# Tuning a nanobody against a GNAT acetyltransferase

The starting design was a 118-residue nanobody modelled against a GNAT family N-acetyltransferase from Halobacteriales.

Target sequence: MVNFIPLVPESPAFERVIDCYRDVWASAGEGEARTSVAERFSAHATYPGYRGVVALATDPDELAAAGVEGEDEAVLGYCYGYASRPDQYYHGLLRESLPVEEGDRWLADCFEFVELGVHVGARERGLGSTLHDALLDGVENATSLLTTGVENDPARRFYERRGWDVVHEPFESDDGRPYVVMGRSLGQDAGAAGSDRGRV

Starting nanobody, numbered sequentially along the chain: QVQLQESGGGLVQAGGSLRLSCAGSGRDFGSFRVAWFRQAPGKEREFVSSIGSIKGSTVYRDSVKGRFTIARDNAANAVYLQMNSLKPEDTAVYYCAAARGPPPTEYWGQGTQVTVSS

The nanobody used both its CDR loops and its framework. Its Arg33, Ala35, Phe37, Ala97, Ala99, Glu106 and Trp108 gathered around Tyr89, on a target helix, while its Phe47 and Arg61 met Glu96 further along. CDR2 lay against an acidic target loop carrying Glu172, Asp174 and Asp175, and CDR3 reached strand residues including Thr147 and Tyr179.

A script chose the mutations, applying each set to the current lead. All structures and binding changes here were computed, not measured.

## Design 1: Arg33→Ile/Ala35→Ile/Pro102→Ser

In CDR1, Arg33 touched target Tyr89 and Leu93 and formed a salt bridge with Asp174, while Ala35 lay against Tyr89. Pro102 in CDR3 met target Thr147 and Tyr179. When all three changed, predicted binding got worse. No reliable pose emerged, and the blame could not be assigned to any one mutation.

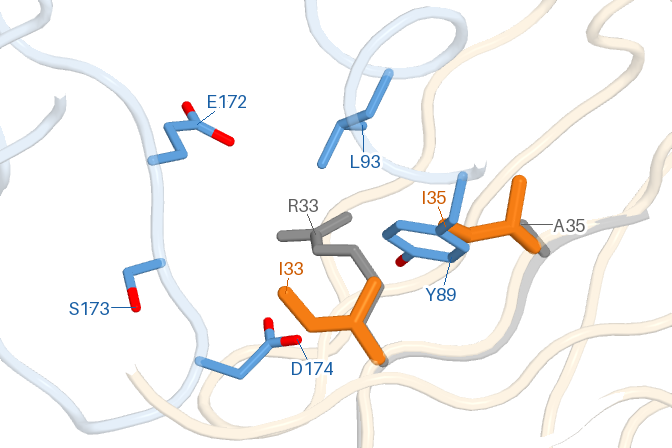
Arg33→Ile/Ala35→Ile overlaid on the earlier pose near target Tyr89, Leu93 and Asp174, with old side chains gray, new ones orange and target residues blue. These views use one predicted model apiece and draw its polar contacts as dashes; the text goes by what most predictions agree on, which may be fewer bonds.

## Design 2: Arg33→Tyr

Here the arginine bridging to target Asp174 changed alone. With tyrosine, the nanobody likely ranked below the current lead as a binder. Its placement was uncertain, but a neutral ring plausibly lacked arginine's flexible reach and its attraction to the acidic loop.

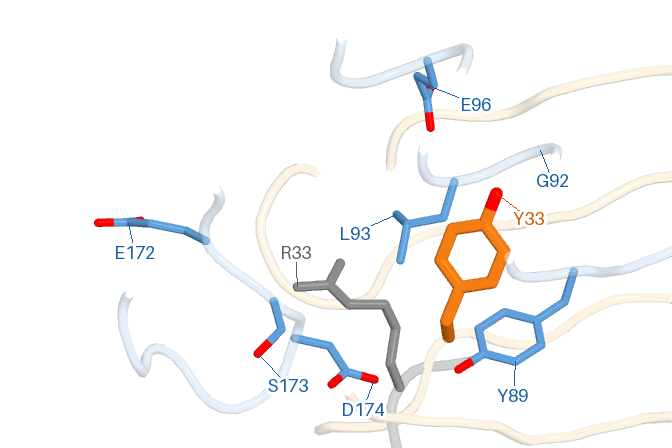
Arg33→Tyr near target Tyr89, Leu93 and Asp174.

## Design 3: Ala99→Ile

Ala99 in CDR3 rested its methyl group on target Tyr89. Isoleucine was predicted to destabilize the complex. The model could not settle on a pose, perhaps because a branched side chain needed more room than the ring left.

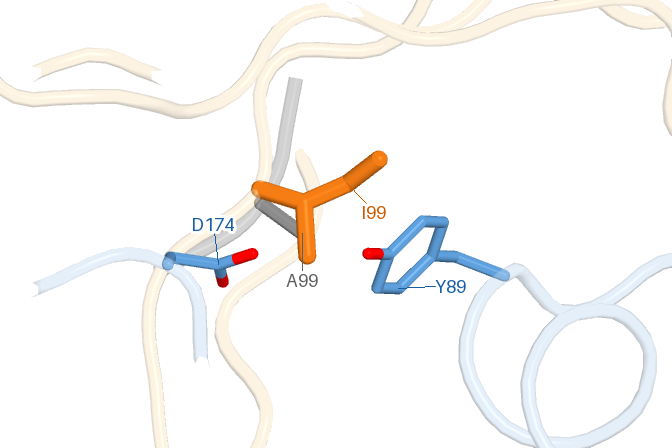
Ala99→Ile near target Tyr89 and Asp174.

## Design 4: Gly101→Leu

Gly101 in CDR3 only grazed target Ser173. With leucine there, predicted binding improved, and this became the current lead. Leu101 nestled against target Tyr90 and Phe171, probably covering nonpolar surface that glycine could not reach. The nanobody's Glu44 and Lys55 also gained salt bridges to target Arg85 and Glu172 respectively, though some framework and Ala97 packing on the helix was lost.

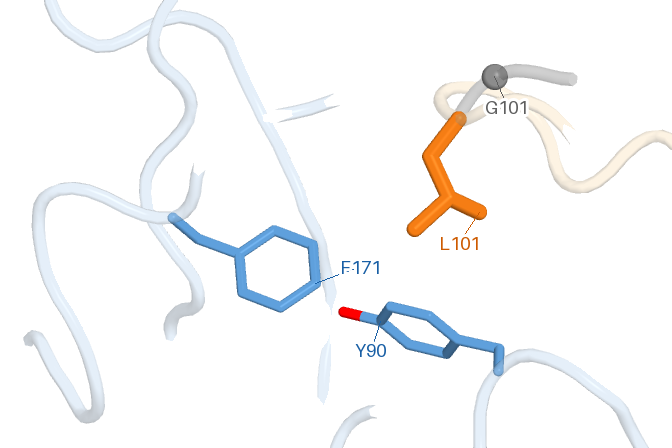
Gly101→Leu beside target Tyr90 and Phe171.

## Design 5: Lys55→Glu/Ala99→Ser/Glu106→Thr

Lys55 in CDR2 paired with target Glu172. Ala99 and Glu106 both touched target Tyr89, with Glu106 also hydrogen-bonding to its backbone. This design was predicted to rank far below the lead, and had no dependable pose. Reversing a charge beside the acidic loop may have hurt, but so might either change around Tyr89.

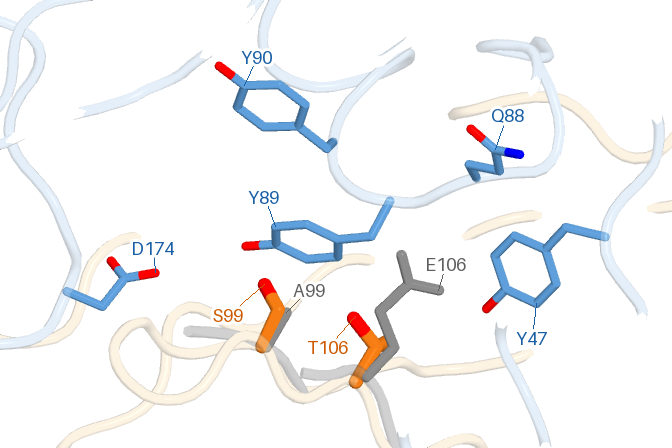
Glu106→Thr/Ala99→Ser overlaid on the earlier pose near target Gln88, Tyr89 and Tyr90.

## Design 6: Ile54→Tyr

Ile54 in CDR2 leaned on target Asp175. Tyrosine left the complex's predicted stability about unchanged, so the lead stayed. Tyr54 touched target Gly176 and made a backbone hydrogen bond to Glu172. The nanobody's Thr105 gained a hydrogen bond to target Arg40, but Lys55 lost its salt bridge, suggesting an even trade.

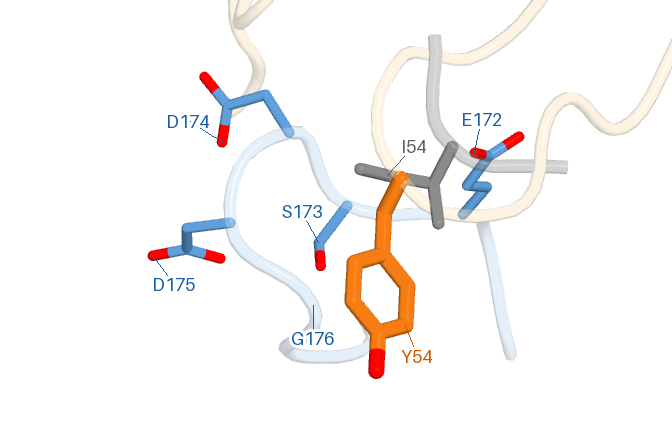
Ile54→Tyr along the target loop from Glu172 to Gly176.

## Design 7: Ser53→Arg

Ser53 in CDR2 hydrogen-bonded to the backbone of target Asp174. With arginine, computed binding got better, and the mutation joined Leu101 in the lead. Arg53 kept that bond and also lay against target Asp174 and Asp175. A long, positive side chain probably suited this negative patch, even without a distinct salt bridge.

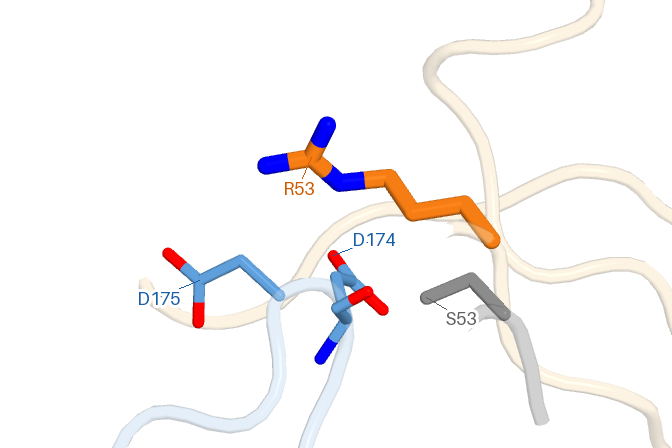
Ser53→Arg beside target Asp174 and Asp175.

## Design 8: Ala35→Leu/Arg100→Tyr/Leu101→Asp

Ala35 touched target Tyr89, and Arg100 in CDR3 brushed target Asp174. Leu101 lay against target Tyr90 and Phe171, with a backbone hydrogen bond to Asp174. The triple mutant likely ranked far below the lead as a binder. No trustworthy pose was found. Crowding at Tyr89, a lost positive charge and an acid on nonpolar surface were all possible causes.

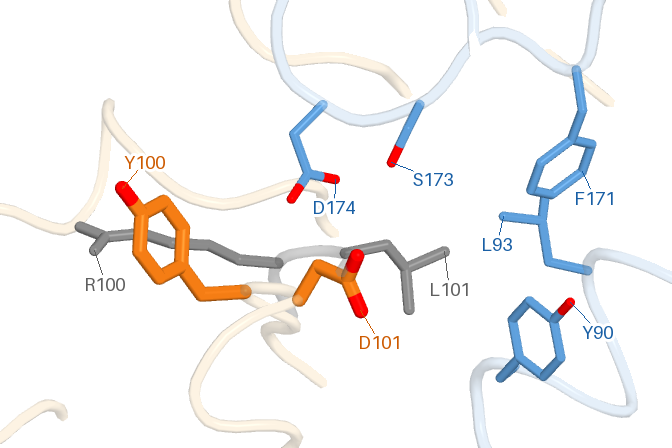
Leu101→Asp/Arg100→Tyr overlaid on the earlier pose near target Tyr90, Phe171 and Asp174.

## Design 9: Arg33→Ile

In the current lead, Arg33 rested on target Tyr89 without its original salt bridge. Isoleucine alone was predicted to destabilize the complex severely, and the pose became uncertain. Arginine's value therefore seemed to go beyond one ion pair, perhaps including its fit along the ring.

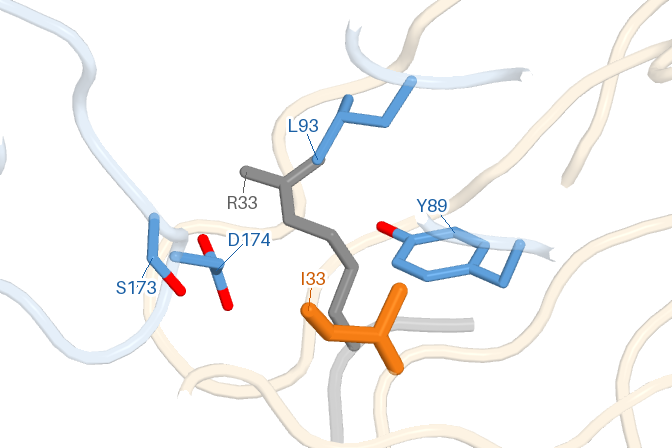
Arg33→Ile near target Tyr89, Leu93 and Asp174.

## Design 10: Arg33→Pro

The same arginine on target Tyr89 next became proline, and predicted binding weakened. Pro33 scarcely reached the ring. Like tyrosine and isoleucine, it apparently could not stand in for a long, flexible, positive side chain.

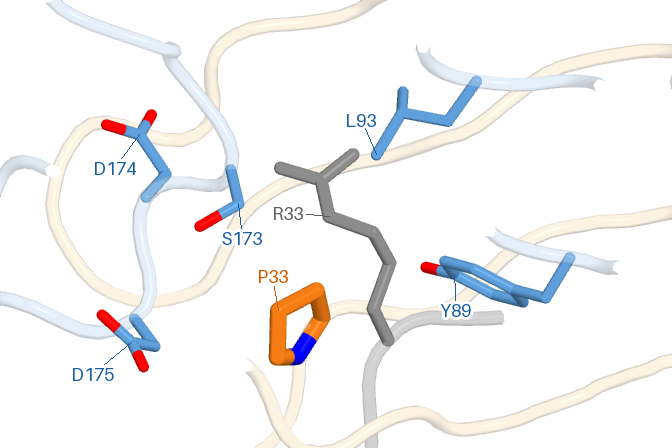
Arg33→Pro near target Tyr89, Leu93 and Asp174.

## Design 11: Val34→Phe

Val34 in CDR1 had only glancing contact with target Tyr89. With phenylalanine, the design was predicted to rank above the lead, and it took over. Phe34 was just as marginal at the interface, although the nanobody's Ser57 now touched target Asp174. The contacts did not really explain the gain, which may have come from packing within the nanobody.

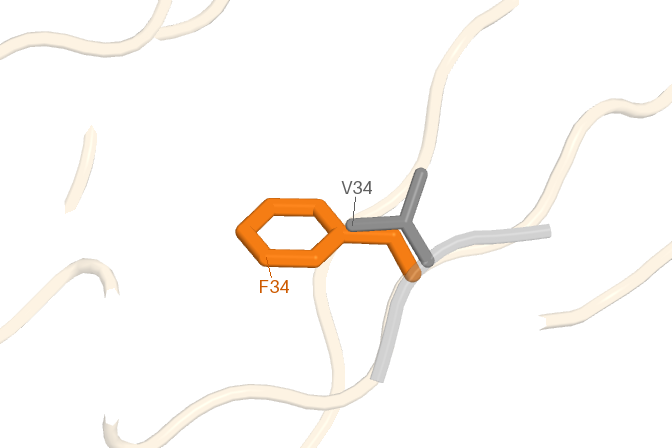
Val34→Phe, with no target residue close enough to be drawn.

## Design 12: Leu101→Arg

Leu101 now sat against target Tyr90 and made a backbone hydrogen bond to Tyr179. Arginine destabilized the modelled complex. It lost both contacts and merely skimmed target Asp175, while the nanobody's Ser57 came off Asp174 and its Ala97 returned to Tyr89. This position seemed to prefer hydrophobic packing to charge, despite the acids nearby.

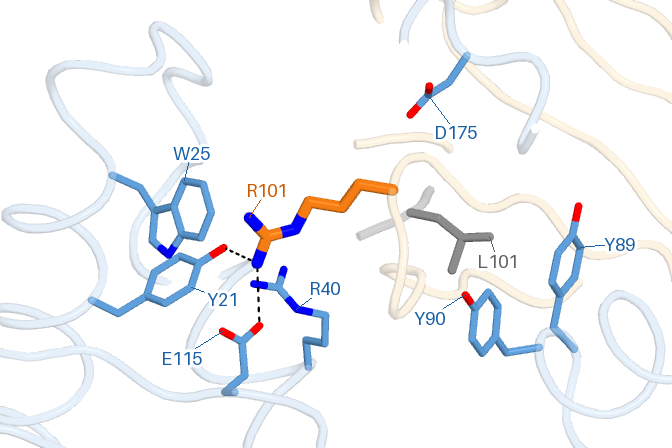
Leu101→Arg with target Tyr89, Tyr90, Glu115 and Asp175.

## Design 13: Ser50→Met

Ser50 in CDR2 sat just at the edge of contact with target Tyr89 and Leu93. On changing it to methionine, predicted binding got much worse. Met50 did pack against both, but the nanobody's Val59 lost target Leu93 and its Gln1 lost a hydrogen bond to target Glu39. The extra bulk may have pushed the partners out of register.

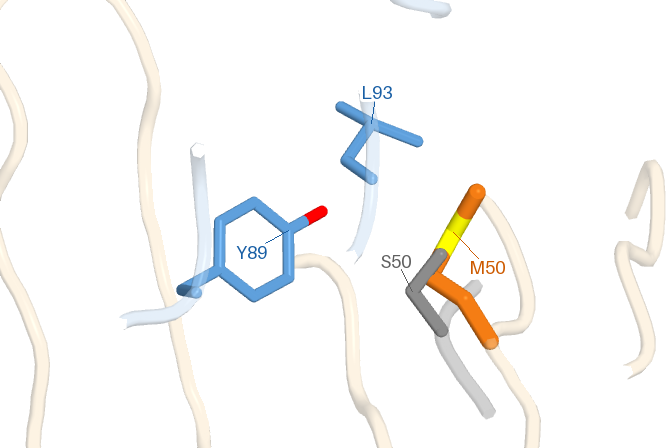
Ser50→Met beside target Tyr89 and Leu93.

## Design 14: Gly52→Ile/Ser57→Asp/Glu106→Asp

In CDR2, Gly52 grazed target Ser173 and Asp174, and Ser57 touched Asp174 with a backbone hydrogen bond. Glu106 hydrogen-bonded to target Tyr47 and the backbone of Tyr89. Together, the mutations likely put the nanobody far below the lead as a binder.

Ile52 made little contact, Asp57 sat near the like-charged target Glu172, and the shorter Asp106 held Tyr89 but lost Tyr47. The nanobody's Ile54 and Arg45 also lost hydrogen bonds to target Asp174 and Asp87 respectively. Repulsion and lost bonds probably contributed, though no mutation was isolated.

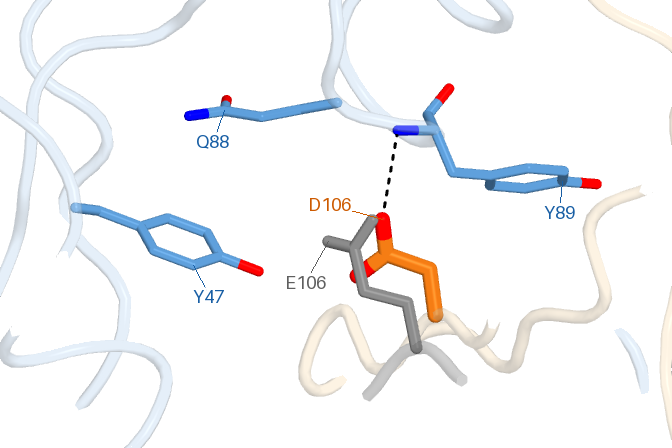
Glu106→Asp near target Tyr47, Gln88 and Tyr89.

## Design 15: Tyr107→Lys

Tyr107 in CDR3 had no consistent contact with the target. Lysine left the predicted stability about where it was and was not kept. It found no steady partner either, so the position probably lay outside the working interface.

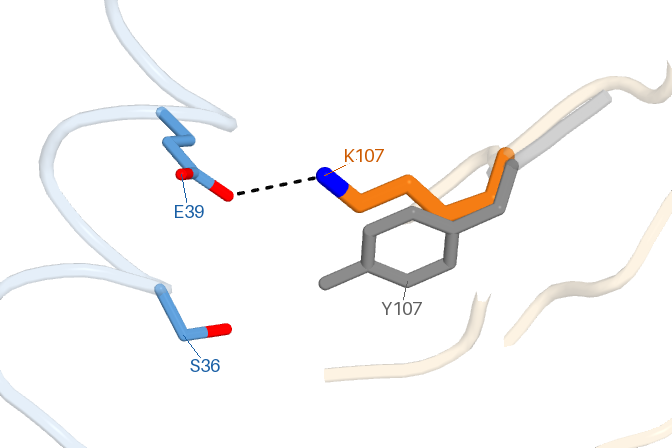
Tyr107→Lys with target Ser36 and Glu39.

## Design 16: Ala35→His

Ala35, against target Tyr89, changed on its own this time. With histidine, predicted binding fell sharply and no convincing pose remained. The space beside the ring probably suited only a small residue, consistent with the earlier combinations containing isoleucine or leucine here.

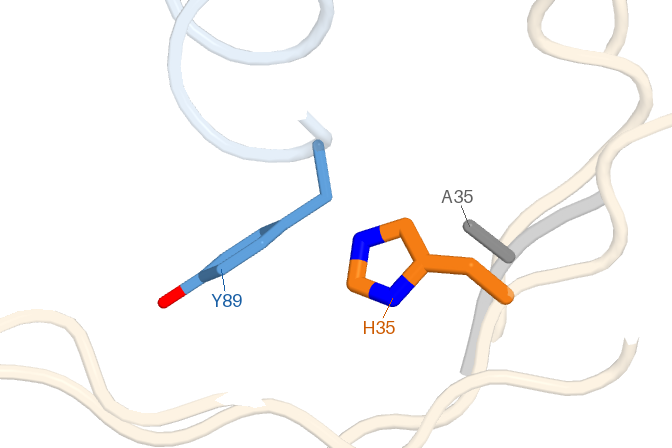
Ala35→His beside target Tyr89.

## Design 17: Ser31→Glu/Ile54→Gln/Pro102→Val

Ser31 in CDR1 had no lasting target contact. Ile54 lay on target Asp174 and Asp175, with backbone hydrogen bonds to Asp174, and Pro102 touched target Tyr179. This design was predicted to rank far above the lead, and all three mutations were carried forward.

Glu31 still had no steady contact, and Gln54 only brushed target Asp175 and Gly176. Val102 reached both target Thr147 and Tyr179, and Leu101 gained packing on target Tyr89, Leu93 and Glu172. Some contacts from the nanobody's Gln1, Pro104 and Thr105 disappeared. CDR3 may have settled more snugly, but no single mutation could be credited.

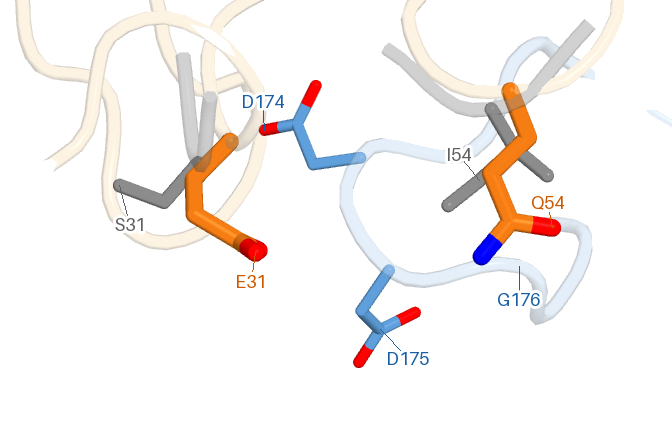
Ile54→Gln/Ser31→Glu, with target Asp174, Asp175 and Gly176 drawn.

## Design 18: Glu106→His

Glu106 lay against target Gln88 and Tyr89 and hydrogen-bonded to the Tyr89 backbone. Histidine was predicted to destabilize the complex greatly, leaving no reliable pose. Glutamate's combination of reach and a carboxylate acceptor probably mattered, which also fitted the combinations containing threonine or aspartate.

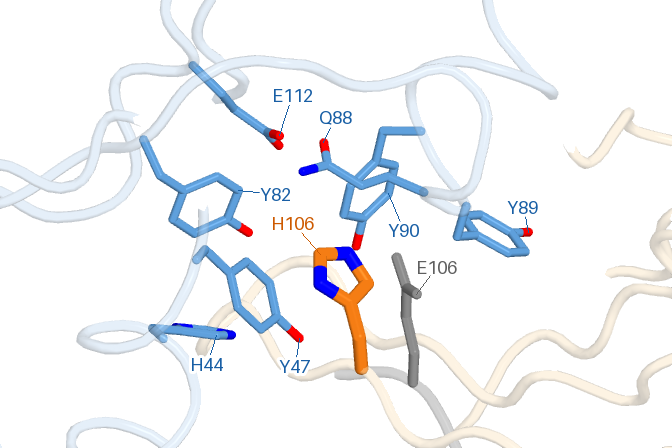
Glu106→His near target Tyr47, Gln88 and Tyr89.

## The best design and what this target wants

Design 17 was the best overall, carrying Ser31→Glu/Val34→Phe/Ser53→Arg/Ile54→Gln/Gly101→Leu/Pro102→Val. It was predicted to bind far better than the start, with a confidently modelled interface.

Final sequence: QVQLQESGGGLVQAGGSLRLSCAGSGRDFGEFRFAWFRQAPGKEREFVSSIGRQKGSTVYRDSVKGRFTIARDNAANAVYLQMNSLKPEDTAVYYCAAARLVPPTEYWGQGTQVTVSS

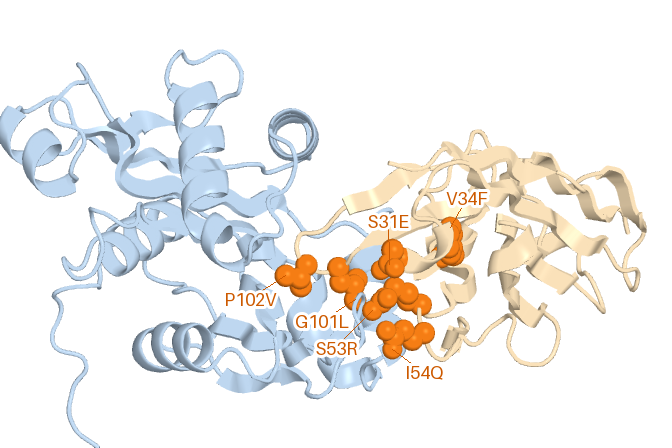
The final complex, with the target pale blue, the nanobody pale orange and side chains that differ from the start as orange spheres.

Above all, the predictions favored a close fit around target Tyr89. That meant small alanines at nanobody positions 35 and 99, glutamate at 106 to bond with the target backbone, and arginine at 33, which ended up hydrogen-bonding to Tyr89 and pairing with target Glu172. The nanobody's Phe37, Arg45 and Phe47 flanked this center, and its Glu44 paired with target Arg85.

In CDR3, they favored hydrophobic leucine at 101, beside Val102 on the target's strands. At the target's acidic loop, they favored arginine at nanobody position 53. Phe34 helped for unclear reasons, position 54 accepted varied side chains, and Glu31, Gln54 and Val102 were supported only as a group.

The predictions argued against added bulk at nanobody positions 35, 50 and 99, a charge at 101, and replacing Arg33 or Glu106. More tentatively, since the evidence came from combinations, they discouraged new acids at nanobody positions 55 and 57, facing the target's acidic loop.